# Designing a minibinder against a homeodomain-like protein from Eubacteriales

What is the target? It is a homeodomain-like domain-containing protein from Eubacteriales, and the sequence shown may be only one domain of it. Proteins with this kind of fold often bind DNA.

Target sequence: MTRDIYRKQLIDLYAEGRSVDEICAEHNVPKSTFYRWIRKARSAQPDISEDDIRTIVMRIEQLEEETMTYKKILQLIKKVDK

Where on it does the binder sit? The site is mostly helical. Much of it is a greasy strip running through Ile53, Ile56, Ile60, Leu63, Tyr70, Ile73, Leu74, Ile77 and Val80 of the target. Charged residues flank the strip, among them Asp21, Lys31, Asp52, Arg59, Glu64, Glu66, Lys71, Lys78 and Asp81, and a short loop from Ala44 to Ile48 adds to one end.

What is being changed? The binder is a 90-residue minibinder made of two long helices joined by a short loop. In each round, edits are made to the incumbent, the best design so far. Structures and outcomes alike are computed from models of the two proteins together, not measured.

Starting design: SLKEEIEELERKYERAKALVDMFEKQYGGVYKELEALLERLEKYSKDPELARRLRKLAEIRRKKIEEIAEEMREVLSRIEKKLEKLKKEA

Predicted complex (target, then binder):
Amino acid sequence: MTRDIYRKQLIDLYAEGRSVDEICAEHNVPKSTFYRWIRKARSAQPDISEDDIRTIVMRIEQLEEETMTYKKILQLIKKVDK
Amino acid sequence: SLKEEIEELERKYERAKALVDMFEKQYGGVYKELEALLERLEKYSKDPELARRLRKLAEIRRKKIEEIAEEMREVLSRIEKKLEKLKKEA
């Protein structure tokens, strides 16, 4: 396993909600080293833009609209079932 | 007549099934795109509390729509069984 792949796997654990303390203890990585890896990974990627956040909010709202459409379809098919 | 009832129910069933299939595909596409954005936000955002809140909202919406989709499939299954019964009686 390359060094880059290993670091990415640990950063993924952090992104999934595991604490720095937990990851570092389980994988024998100093906390200062792990924080440096996180900082370097964020520097290498563009920041999340305001447009990206707006898109996320729009997609969540779209799911609510689809929920309303699904409810209408459900009522229609219940009439067929009667 | 029984034949007319079968034909009418079959037409309604086919339309209902097509609508359900179409919206499930649409939902799947929207959620796949949303999931990719949320994963990127969770990995790289400077604001992890915002990432957590948006993930939670998305999961609430997903759970609600999937519950309705499950109920829709149950109703379609009942209609299909009614059609099968009626066709046996004809």

## 1. Positions 72 and 78

What happens when leucine takes the place of Met72 and valine the place of Arg78, both on the binder's second helix? The edited design ranks worse, so the starting design remains the incumbent. Neither version is modeled with a trustworthy docked position, so no contacts can be compared. Leucine for methionine swaps one greasy side chain for another, while valine for arginine removes a positive charge. That loss of charge may matter more, but the round does not separate the two edits.

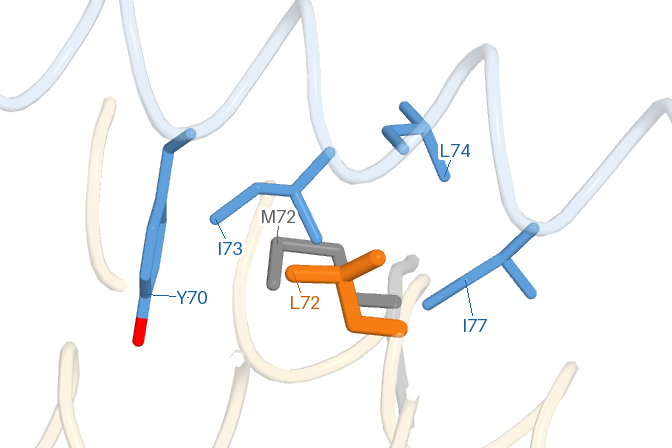
Leucine (orange) in place of the binder's Met72 (gray), with target residues Tyr70, Ile73, Leu74 and Ile77 in blue. These views use one predicted model apiece and draw its polar contacts as dashes; some don't hold up in repeat predictions, and the text doesn't count them.

## 2. Positions 20 and 79

What do methionine in place of Val20, on the first helix, and lysine in place of Ile79, late in the second, do together? Predicted binding is essentially unchanged, and the incumbent stays. Methionine keeps position 20 greasy but makes it longer, whereas lysine turns position 79 from greasy to positively charged. With no reliable docking before or after, the model cannot show what either side chain meets on the target.

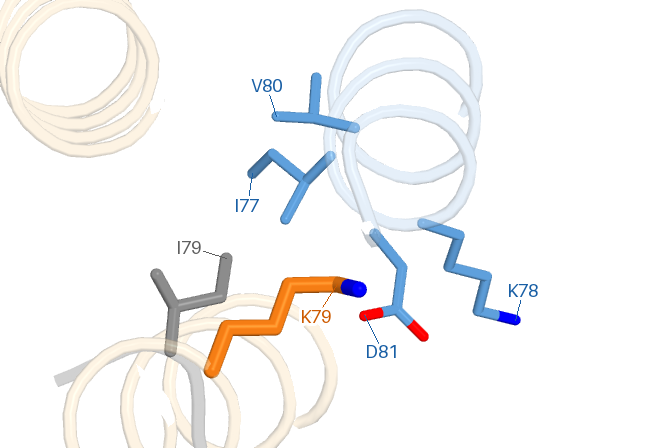
Lysine in place of the binder's Ile79, with target residues Ile77, Lys78, Val80 and Asp81.

## 3. Positions 27 and 50

Does the design change with tryptophan in place of Tyr27, midway along the first helix, and phenylalanine in place of Leu50, near the start of the second? It ranks about level with the incumbent, which is kept. Both edits enlarge a side chain: tryptophan is a bigger aromatic than tyrosine, and phenylalanine brings a ring where leucine had none. Since the docked arrangement is still unsettled, there is no contact that explains the result.

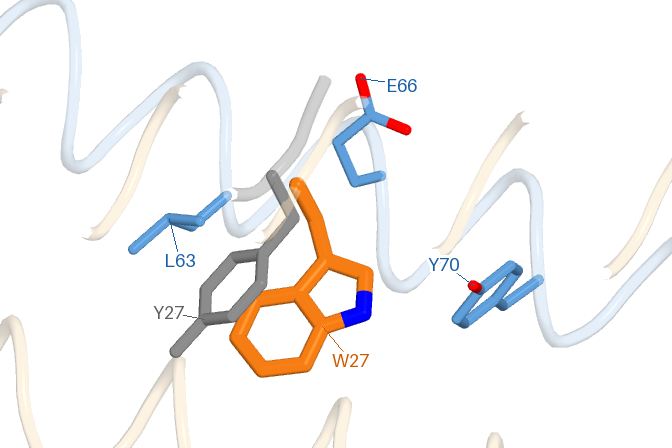
Tryptophan in place of the binder's Tyr27, with target residues Leu63, Glu66 and Tyr70.

## 4. Position 82

What does arginine in place of Lys82, near the far end of the second helix, bring? Predicted affinity is neither higher nor lower to any real degree, and the incumbent carries on. Both side chains are long and positively charged, so a small effect is plausible. The model gives no dependable contact for either one.

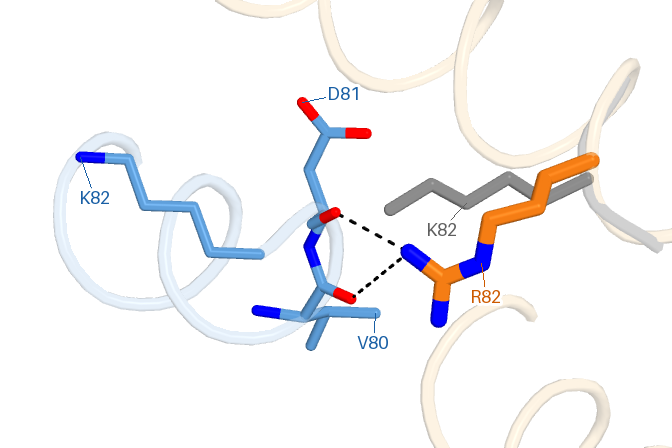
Arginine in place of the binder's Lys82, with target residues Val80, Asp81 and Lys82.

## 5. Positions 30 and 57

How does the design respond to phenylalanine in place of Val30, on the first helix, and serine in place of Leu57, on the second? It is expected to bind about as well as the incumbent, which holds its place. The edits pull in different directions, one adding greasy bulk and the other replacing a greasy side chain with a small polar one. Without a dependable pose, the round cannot say whether either position touches the target.

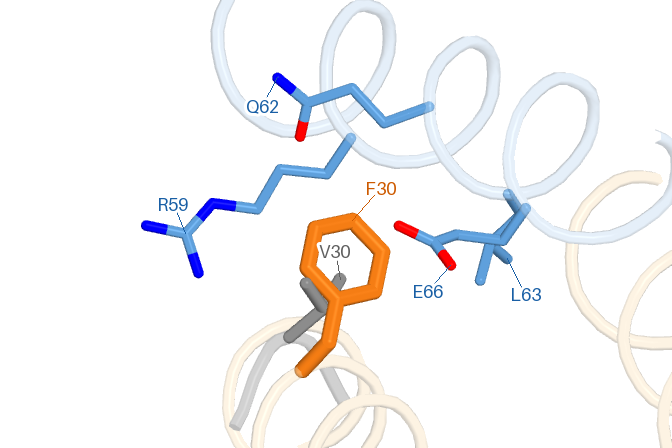
Phenylalanine in place of the binder's Val30, with target residues Arg59, Gln62, Leu63 and Glu66.

## 6. Positions 37 and 41

What follows from glutamine in place of Leu37 and phenylalanine in place of Leu41, one turn apart on the first helix? No meaningful shift in predicted binding, so the incumbent is again retained. Glutamine makes position 37 polar, and phenylalanine keeps position 41 greasy but larger. The result is weak evidence that either position tolerates change, because the model is unsure how the incumbent docks at all.

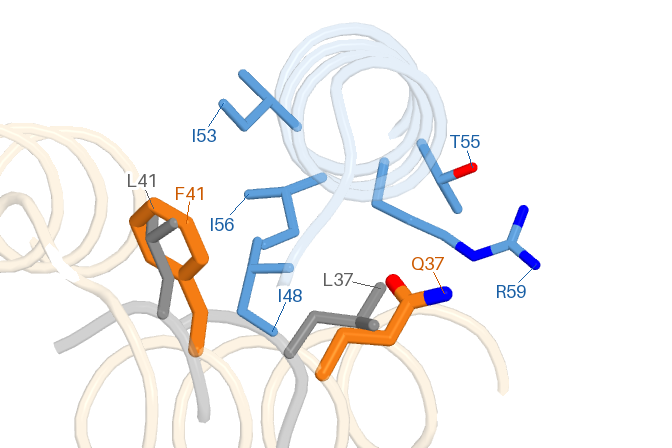
Phenylalanine in place of the binder's Leu41 and glutamine in place of its Leu37, with target residues Ile48, Ile53, Thr55, Ile56 and Arg59.

## 7. Positions 23 and 30

What do glutamine in place of Phe23 and alanine in place of Val30, both on the first helix, do? Predicted binding is improved by a large margin, and the design with both edits becomes the incumbent. The model now settles on a docked position. Gln23 hydrogen-bonds to the target's Glu66 and rests against Thr69, Tyr70 and Ile73, while Ala30 has no lasting contact. A polar side chain may suit this mixed patch better than phenylalanine, but the edits came together and the old contacts are unknown, so the credit stays shared.

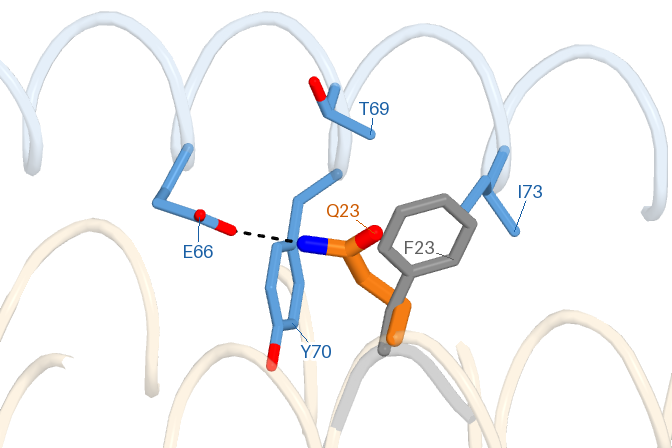
Glutamine in place of the binder's Phe23, the old binder laid onto the new pose, with target residues Glu66, Thr69, Tyr70 and Ile73.

## 8. Position 79

With the new incumbent, what does lysine in place of Ile79 do by itself? The design ranks about the same, and Ile79 is kept. The isoleucine lies against the target's Val80 and Asp81. The lysine instead lies along Ile77 and Lys78, its side chain hydrogen-bonds to the backbone of Lys78, and it forms a salt bridge with Asp81. Meanwhile the binder's Arg78 loses its own salt bridge with Asp81, so one charge pairing may simply be traded for another.

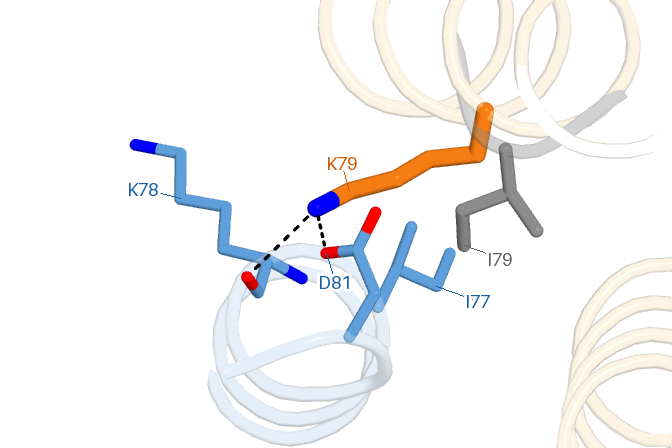
Lysine in place of the binder's Ile79, the old binder laid onto the new pose, with target residues Ile77, Lys78 and Asp81.

## 9. Positions 37 and 50

What if isoleucine replaces Leu37, on the first helix, and histidine replaces Leu50, at the start of the second? The design is expected to be a far weaker binder, and the incumbent stays. Before the edits, Leu37 nestles against the target's Ile56 and Leu50 against Ile53. Afterward the model loses its confident docking altogether. Histidine is more polar than leucine and may suit greasy Ile53 poorly, though the change at position 37 could also be to blame.

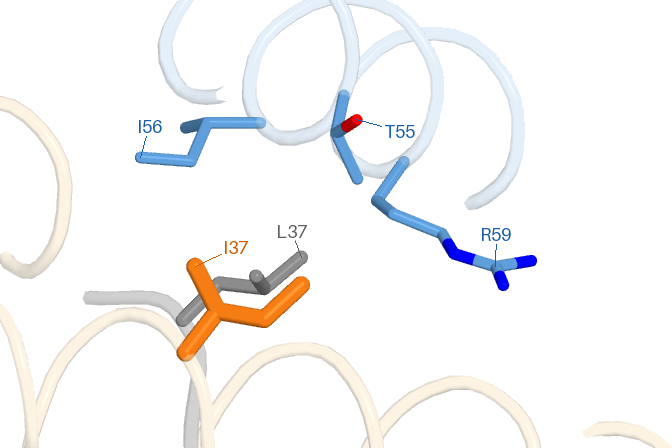
Isoleucine in place of the binder's Leu37, with target residues Thr55, Ile56 and Arg59.

## 10. Position 71

What does arginine in place of Glu71, on the second helix, change? Predicted affinity is higher, and Arg71 joins the incumbent. Glu71 touches the target's Leu74 and forms a salt bridge with Lys78. Arg71 keeps the contact with Leu74 but gives up the salt bridge. Losing a charge pairing would not be expected to help, so the listed contacts do not explain this gain.

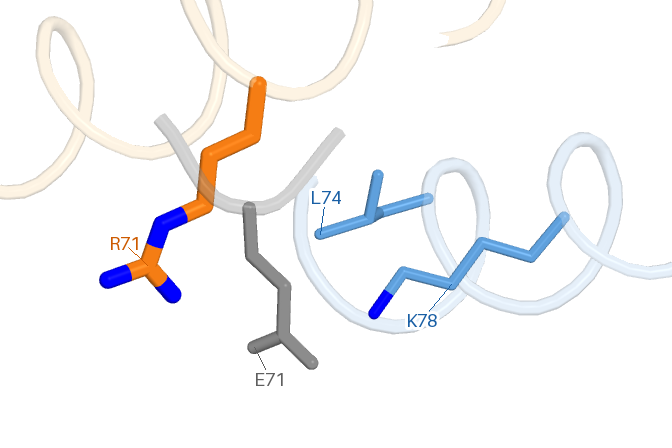
Arginine in place of the binder's Glu71, with target residues Leu74 and Lys78.

## 11. Position 79 alongside Arg71

Now that Arg71 is in place, what does lysine in place of Ile79 do? The design ranks worse, and Ile79 remains. Lysine again gains a salt bridge with the target's Asp81 and lies along Ile77 and Lys78, in exchange for isoleucine's contacts with Val80 and Asp81. Elsewhere, the binder's Ala16 and Val20 both lose touch with Ile77, and its Ile68 with Leu74. The lost greasy contacts may outweigh the added charge pairing.

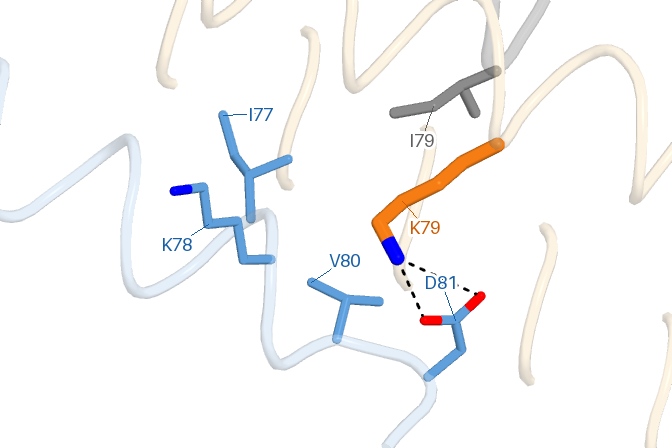
Lysine in place of the binder's Ile79, with target residues Ile77, Lys78, Val80 and Asp81.

## 12. Positions 37 and 44

What do isoleucine in place of Leu37 and serine in place of Tyr44, the latter at the end of the first helix, do as a pair? Predicted binding is greatly reduced, so neither is adopted. Ile37 still meets the target's Ile56, as Leu37 did. Tyr44 covers Gln45 and Ile48, but the much smaller Ser44 reaches only Ile48. The binder's Leu19 also loses Ile73, while its Leu38 gains Ile56. Lost aromatic surface at position 44 may contribute, but the pair is not separated.

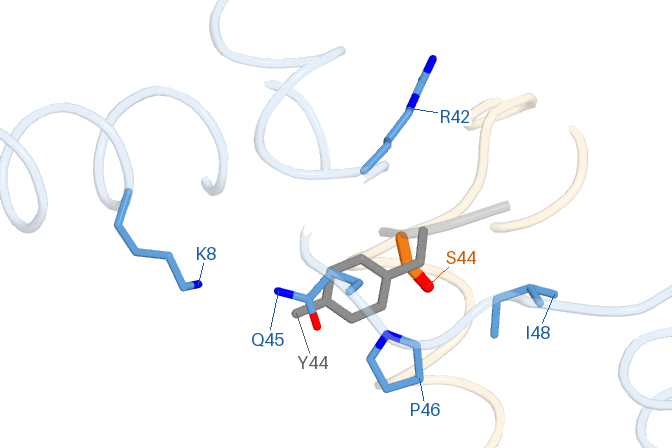
Serine in place of the binder's Tyr44, with target residues Lys8, Arg42, Gln45, Pro46 and Ile48.

## 13. Positions 40 and 52

How does the design fare with tyrosine in place of Arg40, on the first helix, and alanine in place of Arg52, on the second? It ranks on a par with the incumbent, which is retained. Arg40 sits against the target's Ile48 and forms a salt bridge with Asp52; Tyr40 keeps only the first contact. Arg52 has no steady partner, and Ala52 merely grazes Tyr35. Elsewhere the binder's Lys46 gains a hydrogen bond to the backbone of Ser43, Pro48 meets Ile38 and Glu49 meets Tyr35, which may offset the lost salt bridge.

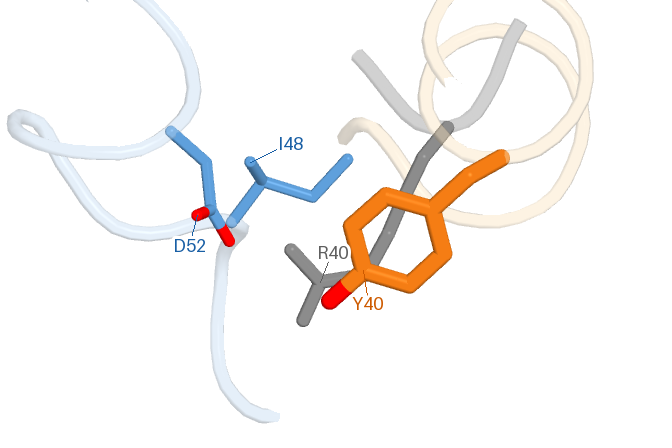
Tyrosine in place of the binder's Arg40, with target residues Ile48 and Asp52.

## 14. Position 58

What does arginine in place of Ala58, midway along the second helix, do? The design ranks far worse, and Ala58 stays. The small alanine fits against the target's Ile60. With arginine there, the model no longer finds a pose it trusts. The likely problem is that a long, charged side chain is too large and too polar for a close greasy contact.

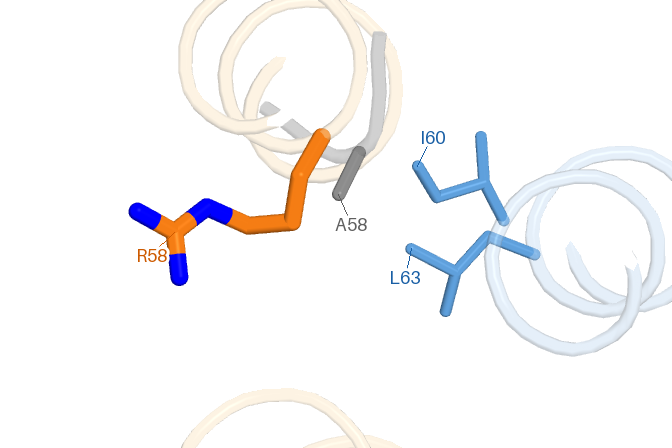
Arginine in place of the binder's Ala58, with target residues Ile60 and Leu63.

## 15. Position 52

What does tyrosine in place of Arg52, on the second helix, offer? Predicted binding is improved, and Tyr52 enters the incumbent. Where Arg52 had no steady contact, Tyr52 hydrogen-bonds to the target's Asp21 and Lys31 and lies against both of them and Tyr35. The binder's Lys46, Pro48 and Glu49 also gain the same contacts as in round 13. A tyrosine can combine aromatic surface with hydrogen bonding, which probably suits this mixed patch.

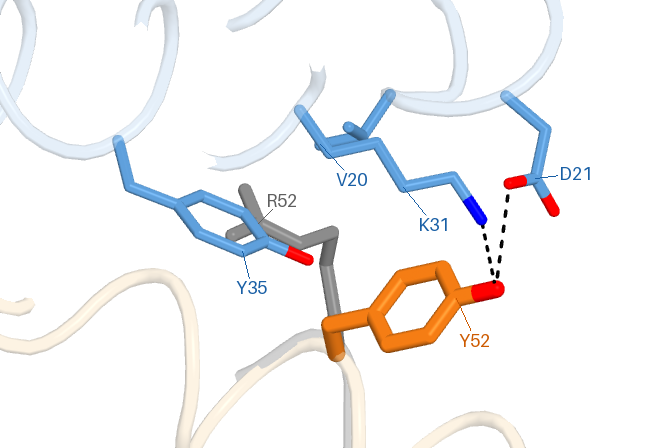
Tyrosine in place of the binder's Arg52, the old binder laid onto the new pose, with target residues Val20, Asp21, Lys31 and Tyr35.

## 16. Position 82 in the docked design

What does arginine in place of Lys82 do once Tyr52 is present? Predicted affinity is about the same, and Lys82 is kept. Lys82 only skims the target's Asp81, whereas the side chain of Arg82 hydrogen-bonds to that residue's backbone. The binder's Tyr52 also gains contact with Val20. Since both side chains carry the same charge at the edge of the interface, the swap may simply matter little.

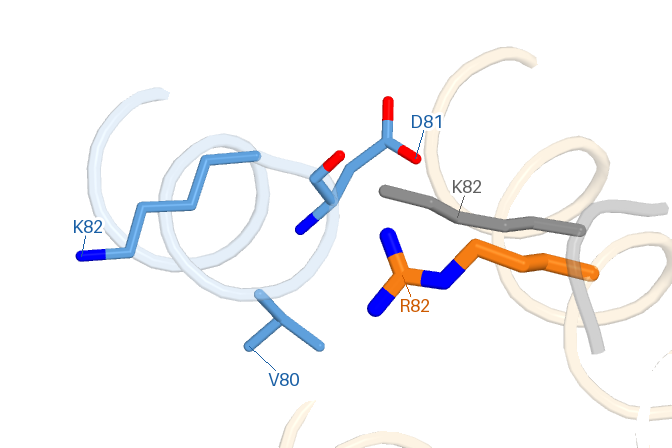
Arginine in place of the binder's Lys82, with target residues Val80, Asp81 and Lys82.

## The best design

Which design ends up on top? It is the incumbent from round 15, carrying Gln23, Ala30, Tyr52 and Arg71. It ranks far better than the starting design, and its modeled interface is confident. Whether it truly binds is unknown.

Final design: SLKEEIEELERKYERAKALVDMQEKQYGGAYKELEALLERLEKYSKDPELAYRLRKLAEIRRKKIEEIAERMREVLSRIEKKLEKLKKEA

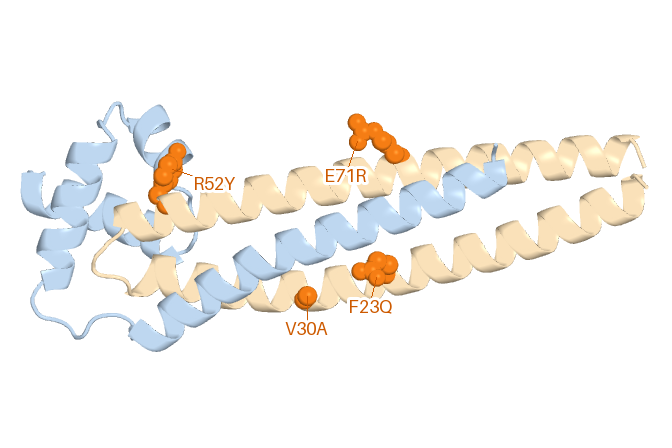
The whole final complex, with the target in pale blue, the binder in pale orange and the side chains that differ from the start as orange spheres.

## What this target wants from a binder

Which positions carry the interface? In the final model, greasy side chains from both helices line the target's strip. Leu34, Leu37 and Leu41 on the first helix cover Ile56 and its neighbors, while Leu50 and Leu54 on the second reach Ile53, Ile56 and Ile60. Farther along, Ile65, Ile68 and Met72 gather around Tyr70 and Leu74, and Ile79 meets Val80.

What should each position hold? The predictions favor keeping position 58 small, since arginine there is costly. They favor isoleucine at position 79, though lysine's penalty appears only once Arg71 is present. Leucine looks the safer choice at position 37, as both designs with isoleucine there fall sharply, but each carries a second edit. For the same reason, the cases for Leu50 and Tyr44 remain tentative.

Where do polar groups belong? Tyrosine at position 52 is favored beside Asp21, Lys31 and Tyr35. Glutamine at position 23 is promising, though tested only together with Ala30. Arginine is favored over glutamate at position 71, for reasons the contacts leave open. Around the edge, the binder's Glu33 pairs with Arg59, Lys56 with Asp21, Arg61 with Glu64, and Arg78 with Asp81.

What is best avoided? The predictions speak against forcing a long charged side chain into the greasy center, and against giving up greasy contacts for one more salt bridge. The binder's Lys64 also sits near the target's Lys71, a pairing of like charges that no round tests.